Side-chain swaps in a minibinder against a GOLD domain-containing protein

The target is a GOLD domain-containing protein from Flavobacteriaceae.

Target sequence: MRKYVALMGGLFMALTLSSCDLDDDGTNVRFTALRVLEADLPEAFERNKTYELDITFLRPNSCTYFEGFDVEKEALTTRKVVVIGSEIIDSDSNCQEIATEVTRTMDFIVLYDETYTFRFWNGRDDNGDDIYLEYEVPVIETASKE

Starting binder sequence: SPDIEDLLEMFLSSLSPEMLEYLVNNPRLLLEAIREFVKRFVPPDAVDSVAKNIAFRIRFRYEMSSRQ

Co-folded model of the target and the binder:
């Protein structure tokens, strides 16, 4: 192709579509992390089962919205969980600075049989270091009693 | 087969810091790059939802790390 060598790009360059709907045409929104206050985890997991885990986090004001969970696999059975929020930051927004607690479910599939450790982000301390709430959930085999 | 967290980490591991910055600043290119990557691992009808999820998390992580 004489033009652009669409070759190299064939992979990525040819994929771009111009769309103004992806973001930003009058409303400024940015990501923010939301503090987890508690997690309702079972006393034990069973391998190969999916769980709906209730996570309660702080909504700091009326211009902040829940977007989802970011789960990072820090080790085979260690998960760092951060609540993803979006915040409207328009200069003329009238946000009520009233904090509320919100609970949302996180679906989680148990693939391994070692104890899981969950580290839920709980804000930062005075030094700017991240704080985590840690939970351990052992994995039991289905009770096979014969 | 790898779960979505594995796919996210595999994709990120394939990028230089410069390429990651470029893709995050070009969201449509980021999404399509992820779609091309994950389609080898997930059924065709799941490609879009998985890729959107991964792109969303990558953008979140990048923005948080940029602000501290």
């Amino acid at each position: 192709m004489r033009k652009y060598v669409a070759l190299m790009g064939g992979l990525f360059m040819a994929l771009t579509l111009s769309s103004c709907d992806l973001d930003d045409d009058g409303t400024n929104v940015r990501f923010t992390a939301l503090r987890v206050l508690e997690a309702d985890l079972p006393e034990a997991f069973e391998r190969n089962k999916t769980y709906e885990l209730d996570i309660t986090f702080l909504r700091p004001n009326s211009c902040t919205y829940f977007e989802g969970f970011d789960v990072e696999k820090e080790a085979l059975t260690t998960r760092k969980v951060v609540v993803i929020g979006s915040e409207i930051i328009d200069s003329d927004s009238n946000c009520q600075e009233i904090a509320t607690e919100v609970t949302r479910t996180m679906d989680f599939i148990v693939l391994y049989d070692e104890t899981y450790t969950f580290r839920f982000w709980n804000g930062r301390d005075d030094n700017g270091d991240d704080i985590y709430l840690e939970y351990e959930v052992p994995v039991i085999e289905t009770a096979s009693k014969e | 087969s790898p779960d979505i967290e594995d796919l996210l980490e595999m994709f990120l591991s394939s990028l230089s810091p410069e390429m990651l910055e470029y893709l995050v600043n070009n969201p449509r290119l980021l999404l399509e790059a992820i779609r091309e990557f994950v389609k080898r691992f997930v059924p065709p009808d799941a490609v879009d939802s998985v890729a959107k999820n991964i792109a969303f998390r990558i953008r979140f992580r990048y923005e948080m790390s940029s602000r501290q």

All structures and binding changes here come from computer prediction, with no laboratory measurement.

The first candidate carries E9N+F56Q, and its predicted binding is sharply reduced. In the starting binder, Phe56 in helix 4 rests against the target's Phe31, Glu67 and Ile84, while Glu9 in helix 1 lies near the target's like-charged Glu72. The candidate finds no reliable position on the target. Polar glutamine probably suits the nonpolar Phe31 and Ile84 poorly, though the two swaps cannot be separated. The starting design remains the parent sequence, on which each candidate is built until one improves on it.

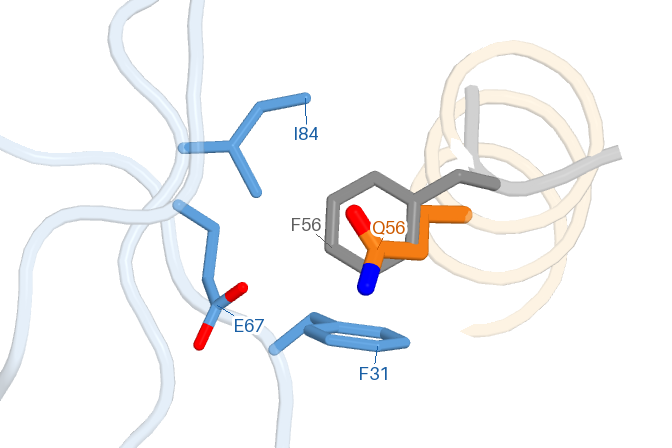
F56Q beside the target's Phe31, Glu67 and Ile84, with the old side chain gray, the new one orange and target residues blue. Each close-up shows one of several predicted models, with close polar atoms joined by dashes; some don't hold up in repeat predictions, and the text doesn't count them.

With E32F+R57K, computed binding goes down. The binder's Arg57, in helix 4, lies against the target's Asp70 and hydrogen-bonds to the backbone of Val71. Lysine keeps the charge but only grazes the target as the binder shifts, suggesting that arginine's reach and broad hydrogen-bonding tip matter. Binder position 32, in helix 3, makes no lasting contact either way.

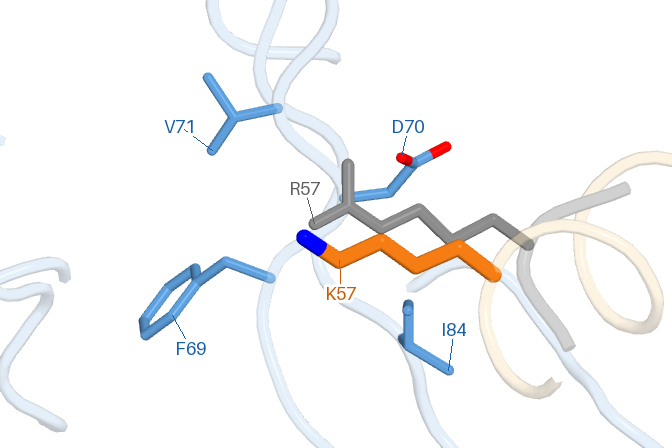
R57K with the target's Phe69, Asp70, Val71 and Ile84.

E32A+E63Y leaves predicted binding essentially unchanged. The binder's Glu63, in helix 4, touches the target's Phe31 and hydrogen-bonds to its backbone. Tyrosine gives up that bond and lies against both Arg30 and Phe31, while the binder's Met64 and Arg67 lose their hold on Phe31. Gains and losses may cancel. Ala32 stays out of the interface, and neither swap is kept.

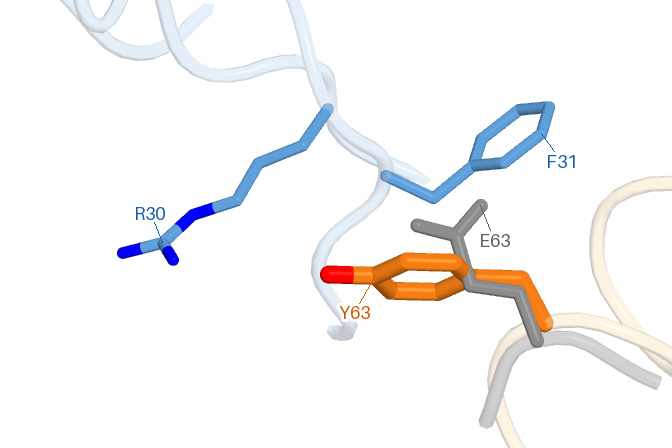
E63Y with the target's Arg30 and Phe31.

The candidate R28E+R57M is predicted to bind much more weakly. The binder's Arg28, in helix 3, loses a faint touch on the target's Ser18. Met57 still meets the target's Asp70 and Val71, but has neither a positive charge nor arginine's hydrogen bond to the backbone. The binder settles in a different orientation, perhaps because packing alone cannot anchor this spot.

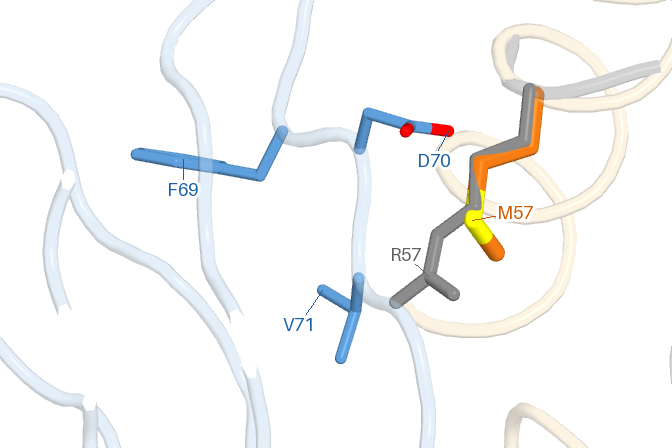
R57M near the target's Phe69, Asp70 and Val71, with the old binder overlaid on the new pose.

For R28M+F56H, computed binding falls steeply. No dependable complex emerges. Since the binder's Arg28 hardly met the target, position 56 is the likelier cause: histidine keeps a ring, but a polar one that may fit less well against the target's Phe31 and Ile84.

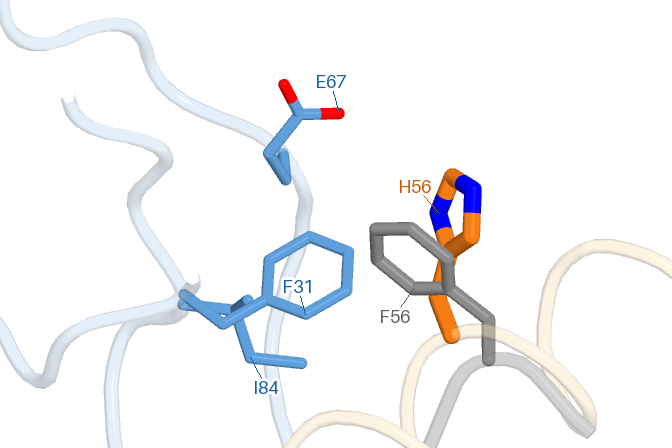
F56H with the target's Phe31, Glu67 and Ile84.

Next comes E63M+R67E, and predicted binding is greatly reduced. The binder's Arg67, in helix 4, sits near the target's Arg30, so reversing its charge might seem attractive. Yet the new glutamate makes no stable contact, and Met63 keeps only the packing against the target's Phe31. Both side chains previously hydrogen-bonded to the Phe31 backbone, and losing those bonds plausibly outweighs any relief from repulsion.

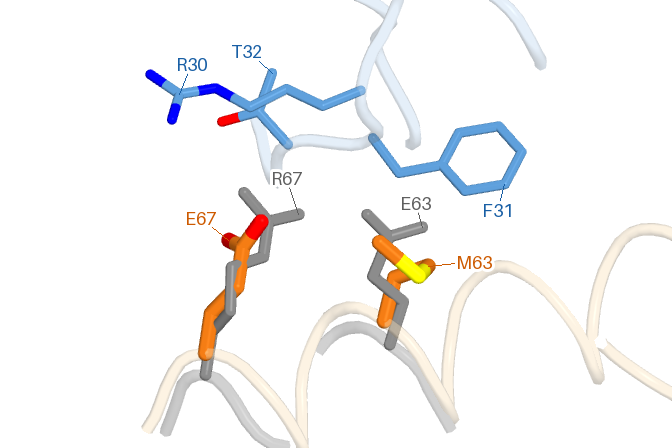
R67E and E63M with the target's Arg30, Phe31 and Thr32.

With D3E+K52R, predicted binding is improved. Asp3, in the binder's opening loop, formed a salt bridge with the target's Lys73. Glutamate, one carbon longer, keeps it and also pairs with Arg79, touches Leu111 and hydrogen-bonds to Tyr112. That added reach is the likely explanation, since position 52 in helix 4 has no regular partner, although the binder also shifts and brings its Gln68 against the target's Arg124. This candidate becomes the parent sequence.

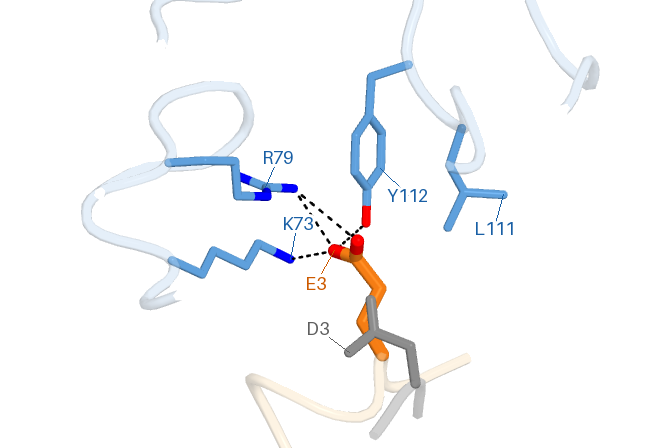
D3E with the target's Lys73, Arg79, Leu111 and Tyr112.

D6E+R28M brings a large drop in computed binding. The binder's Asp6, in helix 1, both nestles against the target's Lys73 and pairs with its charge. Glutamate preserves only the salt bridge, and the binder's Glu3 loses its hydrogen bond to the target's Tyr112. Extra length may nudge this end of the binder out of place. Met28 is clear of the target, but its contribution is unknown.

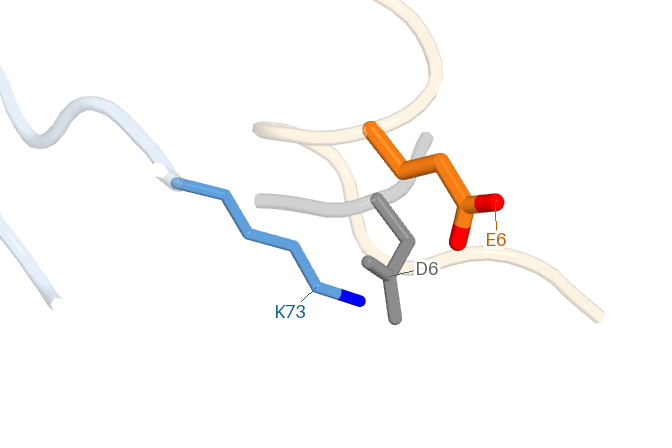
D6E beside the target's Lys73.

The pair D6E+R61Q is predicted to bind far more weakly. The model cannot place it with confidence. The binder's Arg61, in helix 4, forms a salt bridge with the target's Asp70 that neutral glutamine cannot supply. That loss is a plausible cause, but D6E also appeared in the previous candidate and may share responsibility.

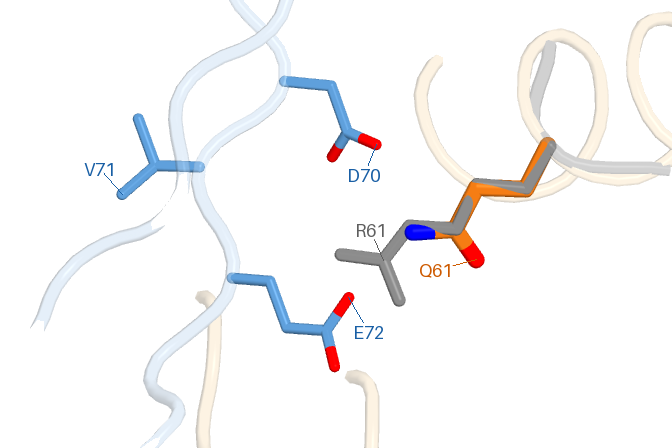
R61Q, overlaid on the earlier design's pose, with the target's Asp70, Val71 and Glu72.

Under F56E+R57K, predicted binding is again heavily reduced. No trustworthy arrangement is found. Glutamate at binder position 56 would put a negative charge beside the target's Glu67 and against nonpolar Phe31 and Ile84. Lysine at 57 may compound this by weakening the link to the target's Val71 backbone.

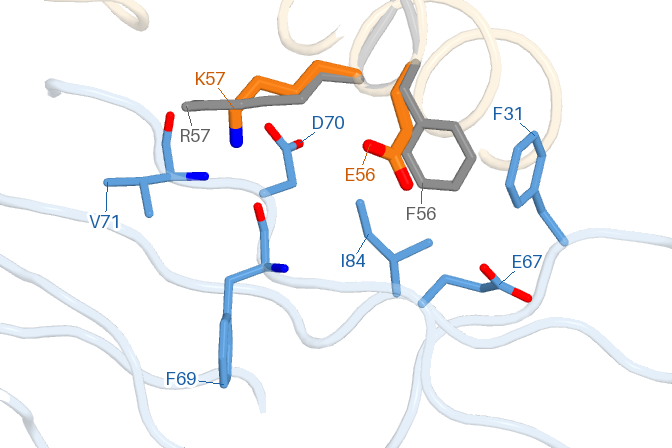
F56E and R57K, overlaid on the earlier design's pose, with the target's Phe31, Glu67, Phe69, Asp70, Val71 and Ile84.

Computed binding for E9R+Q68L goes down a long way. Arginine at binder position 9 could in principle pair with the target's Glu72, but it merely brushes the like-charged Lys73. At the binder's tail, Leu68 loses glutamine's hydrogen bond and packing with the target's Arg124. The binder shifts, and the bond from its Glu3 to the target's Tyr112 disappears. New contacts elsewhere apparently fail to compensate.

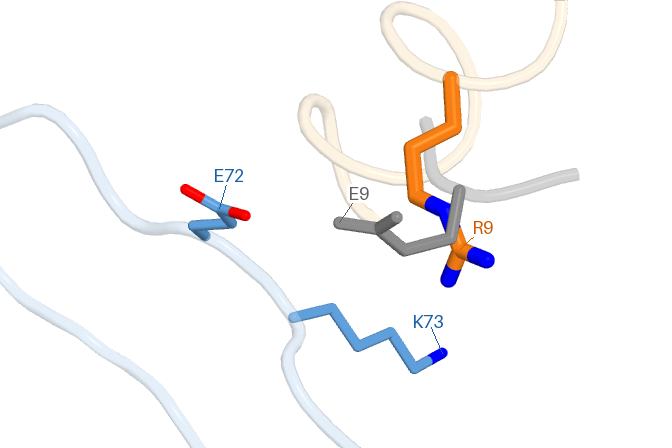
E9R with the target's Glu72 and Lys73.

D6W+R28Y is predicted to bind more weakly. The binder adopts another orientation, in which neither aromatic side chain holds on to the target. Bulky, uncharged tryptophan cannot replace the salt bridge from the binder's Asp6 to the target's Lys73. Together with the glutamate candidates, this suggests that position 6 needs both its charge and its short length.

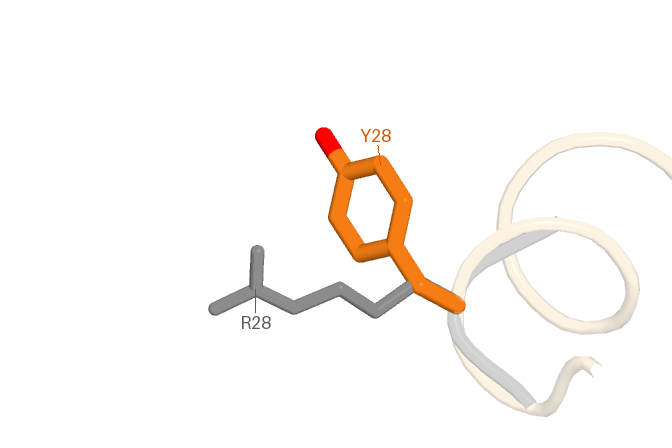
R28Y, with the old binder overlaid on the new pose and no target residue near enough to draw.

With M19E+R59A, predicted binding is strongly reduced. Binder position 19, in helix 2, has no consistent contact before or after, and position 59, in helix 4, only skims the target's Phe31 as either residue. Even so, the binder docks differently. The contacts do not explain this result.

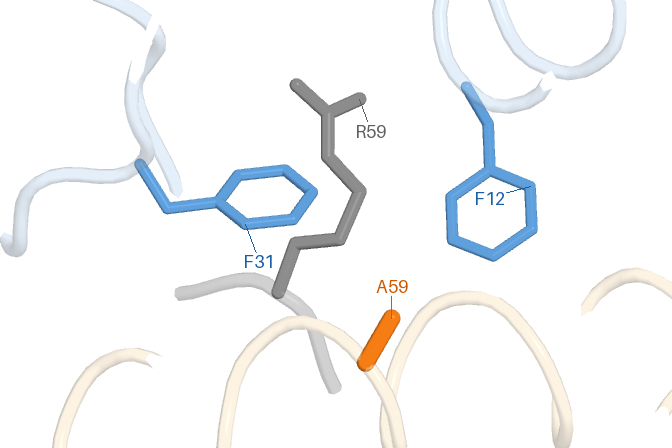
R59A with the target's Phe12 and Phe31.

The candidate E21A+F56L is predicted to bind more tightly. The binder's Leu56 meets the same target residues as phenylalanine did: Phe31, Glu67 and Ile84. Set against the glutamine, histidine and glutamate candidates, this suggests that the site wants a hydrophobic side chain but needs no ring. The binder shifts, taking its Glu9 away from the target's Glu72 and giving up the packing of its Gln68 on the target's Arg124. Ala21, in helix 2, is outside the interface but could contribute indirectly. Both swaps join the parent sequence.

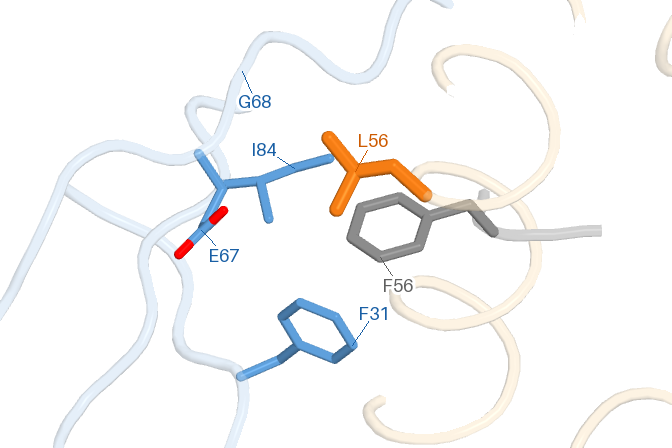
F56L with the target's Phe31, Glu67, Gly68 and Ile84.

For E18K+M19K, computed binding stays about level. Both binder positions are in helix 2 and have no persistent contact before or after, which probably explains why the added positive charge makes little difference. The parent sequence is retained.

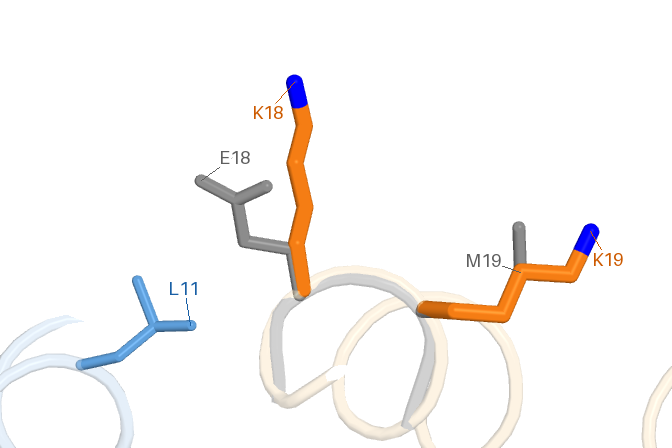
E18K and M19K with the target's Leu11, the old binder overlaid on the new pose.

E5L+R57K lowers predicted binding. In the binder's helix 1, Leu5 lies against the target's Val71 and Lys73 as glutamate did, but offers the lysine no opposite charge. Lys57 touches the target's Asp70 and Val71, while its backbone hydrogen bond goes to Phe69 instead of Val71. Either swap could be responsible, though every candidate lacking Arg57 has fared worse than its parent.

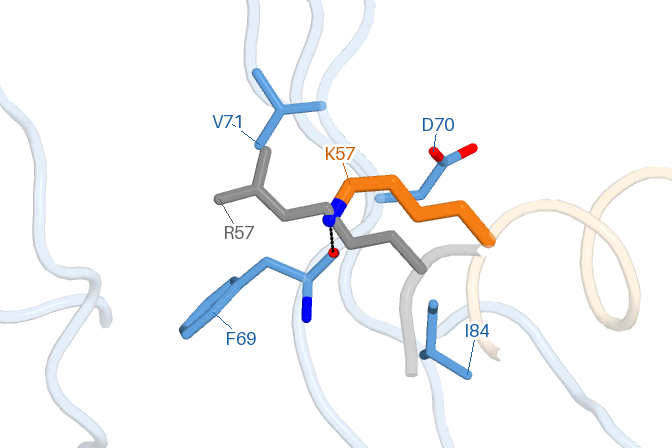
R57K with the target's Phe69, Asp70, Val71 and Ile84.

With F60M+M64Q, computed binding drops dramatically. The candidate has no well-defined docking position. The binder's Phe60, in helix 4, spans the target's Phe31, Ala33, Asp70, Val82 and Ile84, and Met64 adds to the cover over Phe31. Flexible methionine probably fills this broad patch less well than a flat ring, and glutamine makes its edge more polar.

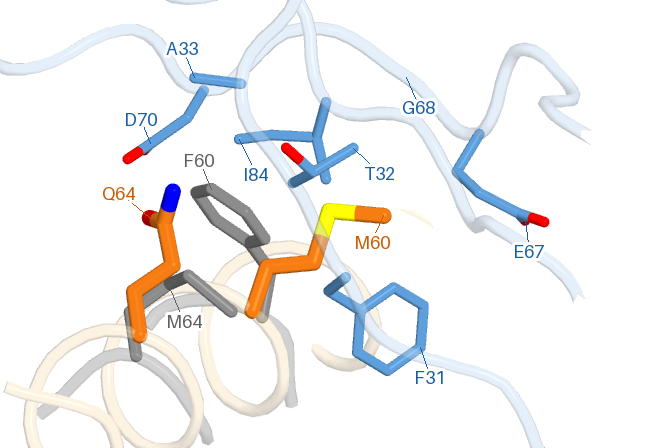
F60M and M64Q with the target's Phe31, Thr32, Ala33, Glu67, Gly68, Asp70 and Ile84.

The candidate E3Q+F60R is predicted to bind much more weakly. It too lacks a credible bound arrangement. Glutamine at binder position 3 removes the charge that paired with the target's Lys73 and Arg79, while arginine at 60 would bring a charge into the mostly nonpolar patch around the target's Phe31. Either could be damaging.

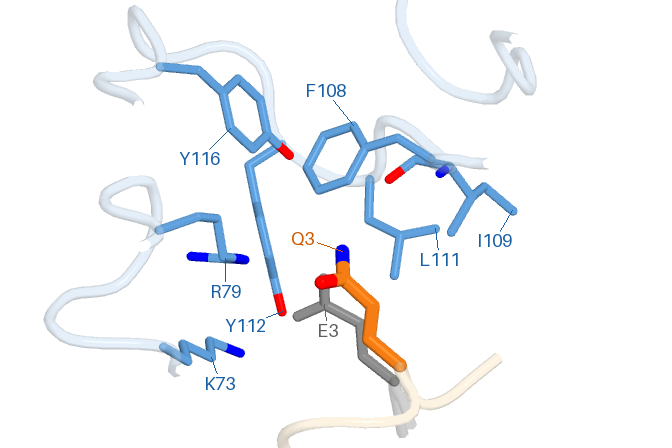
E3Q, overlaid on the earlier design's pose, with the target's Lys73, Arg79, Phe108, Ile109, Leu111, Tyr112 and Tyr116.

The best design overall carries D3E+E21A+K52R+F56L. It is predicted to bind much more tightly than the starting binder, with a confidently modelled interface.

Final binder sequence: SPEIEDLLEMFLSSLSPEMLAYLVNNPRLLLEAIREFVKRFVPPDAVDSVARNIALRIRFRYEMSSRQ

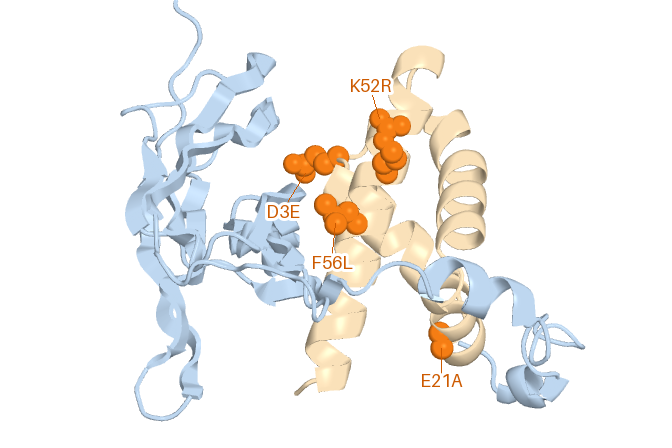
The final complex, with the target pale blue, the binder pale orange and side chains that differ from the start as orange spheres.

Because the swaps came in pairs, the preferences at single positions are inferences. On the target's strands, the predictions favor hydrophobic cover from helix 4: leucine at binder position 56 against Phe31 and Ile84, phenylalanine at 60 reaching across to Ala33 and Val82, and methionine at 64 over Phe31. Beside this patch, they favor arginines at binder positions 57 and 61 to engage the target's Asp70 and the Val71 backbone. Binder positions 63 and 67 are best left able to hydrogen-bond to the target's Phe31 backbone, although a candidate with tyrosine at 63 holds level.

Around the target's Lys73, the predictions favor acidic side chains of the right length: glutamate at binder position 3, which also reaches the target's Arg79 and Tyr112, and the shorter aspartate at 6. They argue against polar or charged residues at binder positions 56 and 60, replacing the arginines at 57 and 61, and reversing a charge merely because a like charge lies nearby.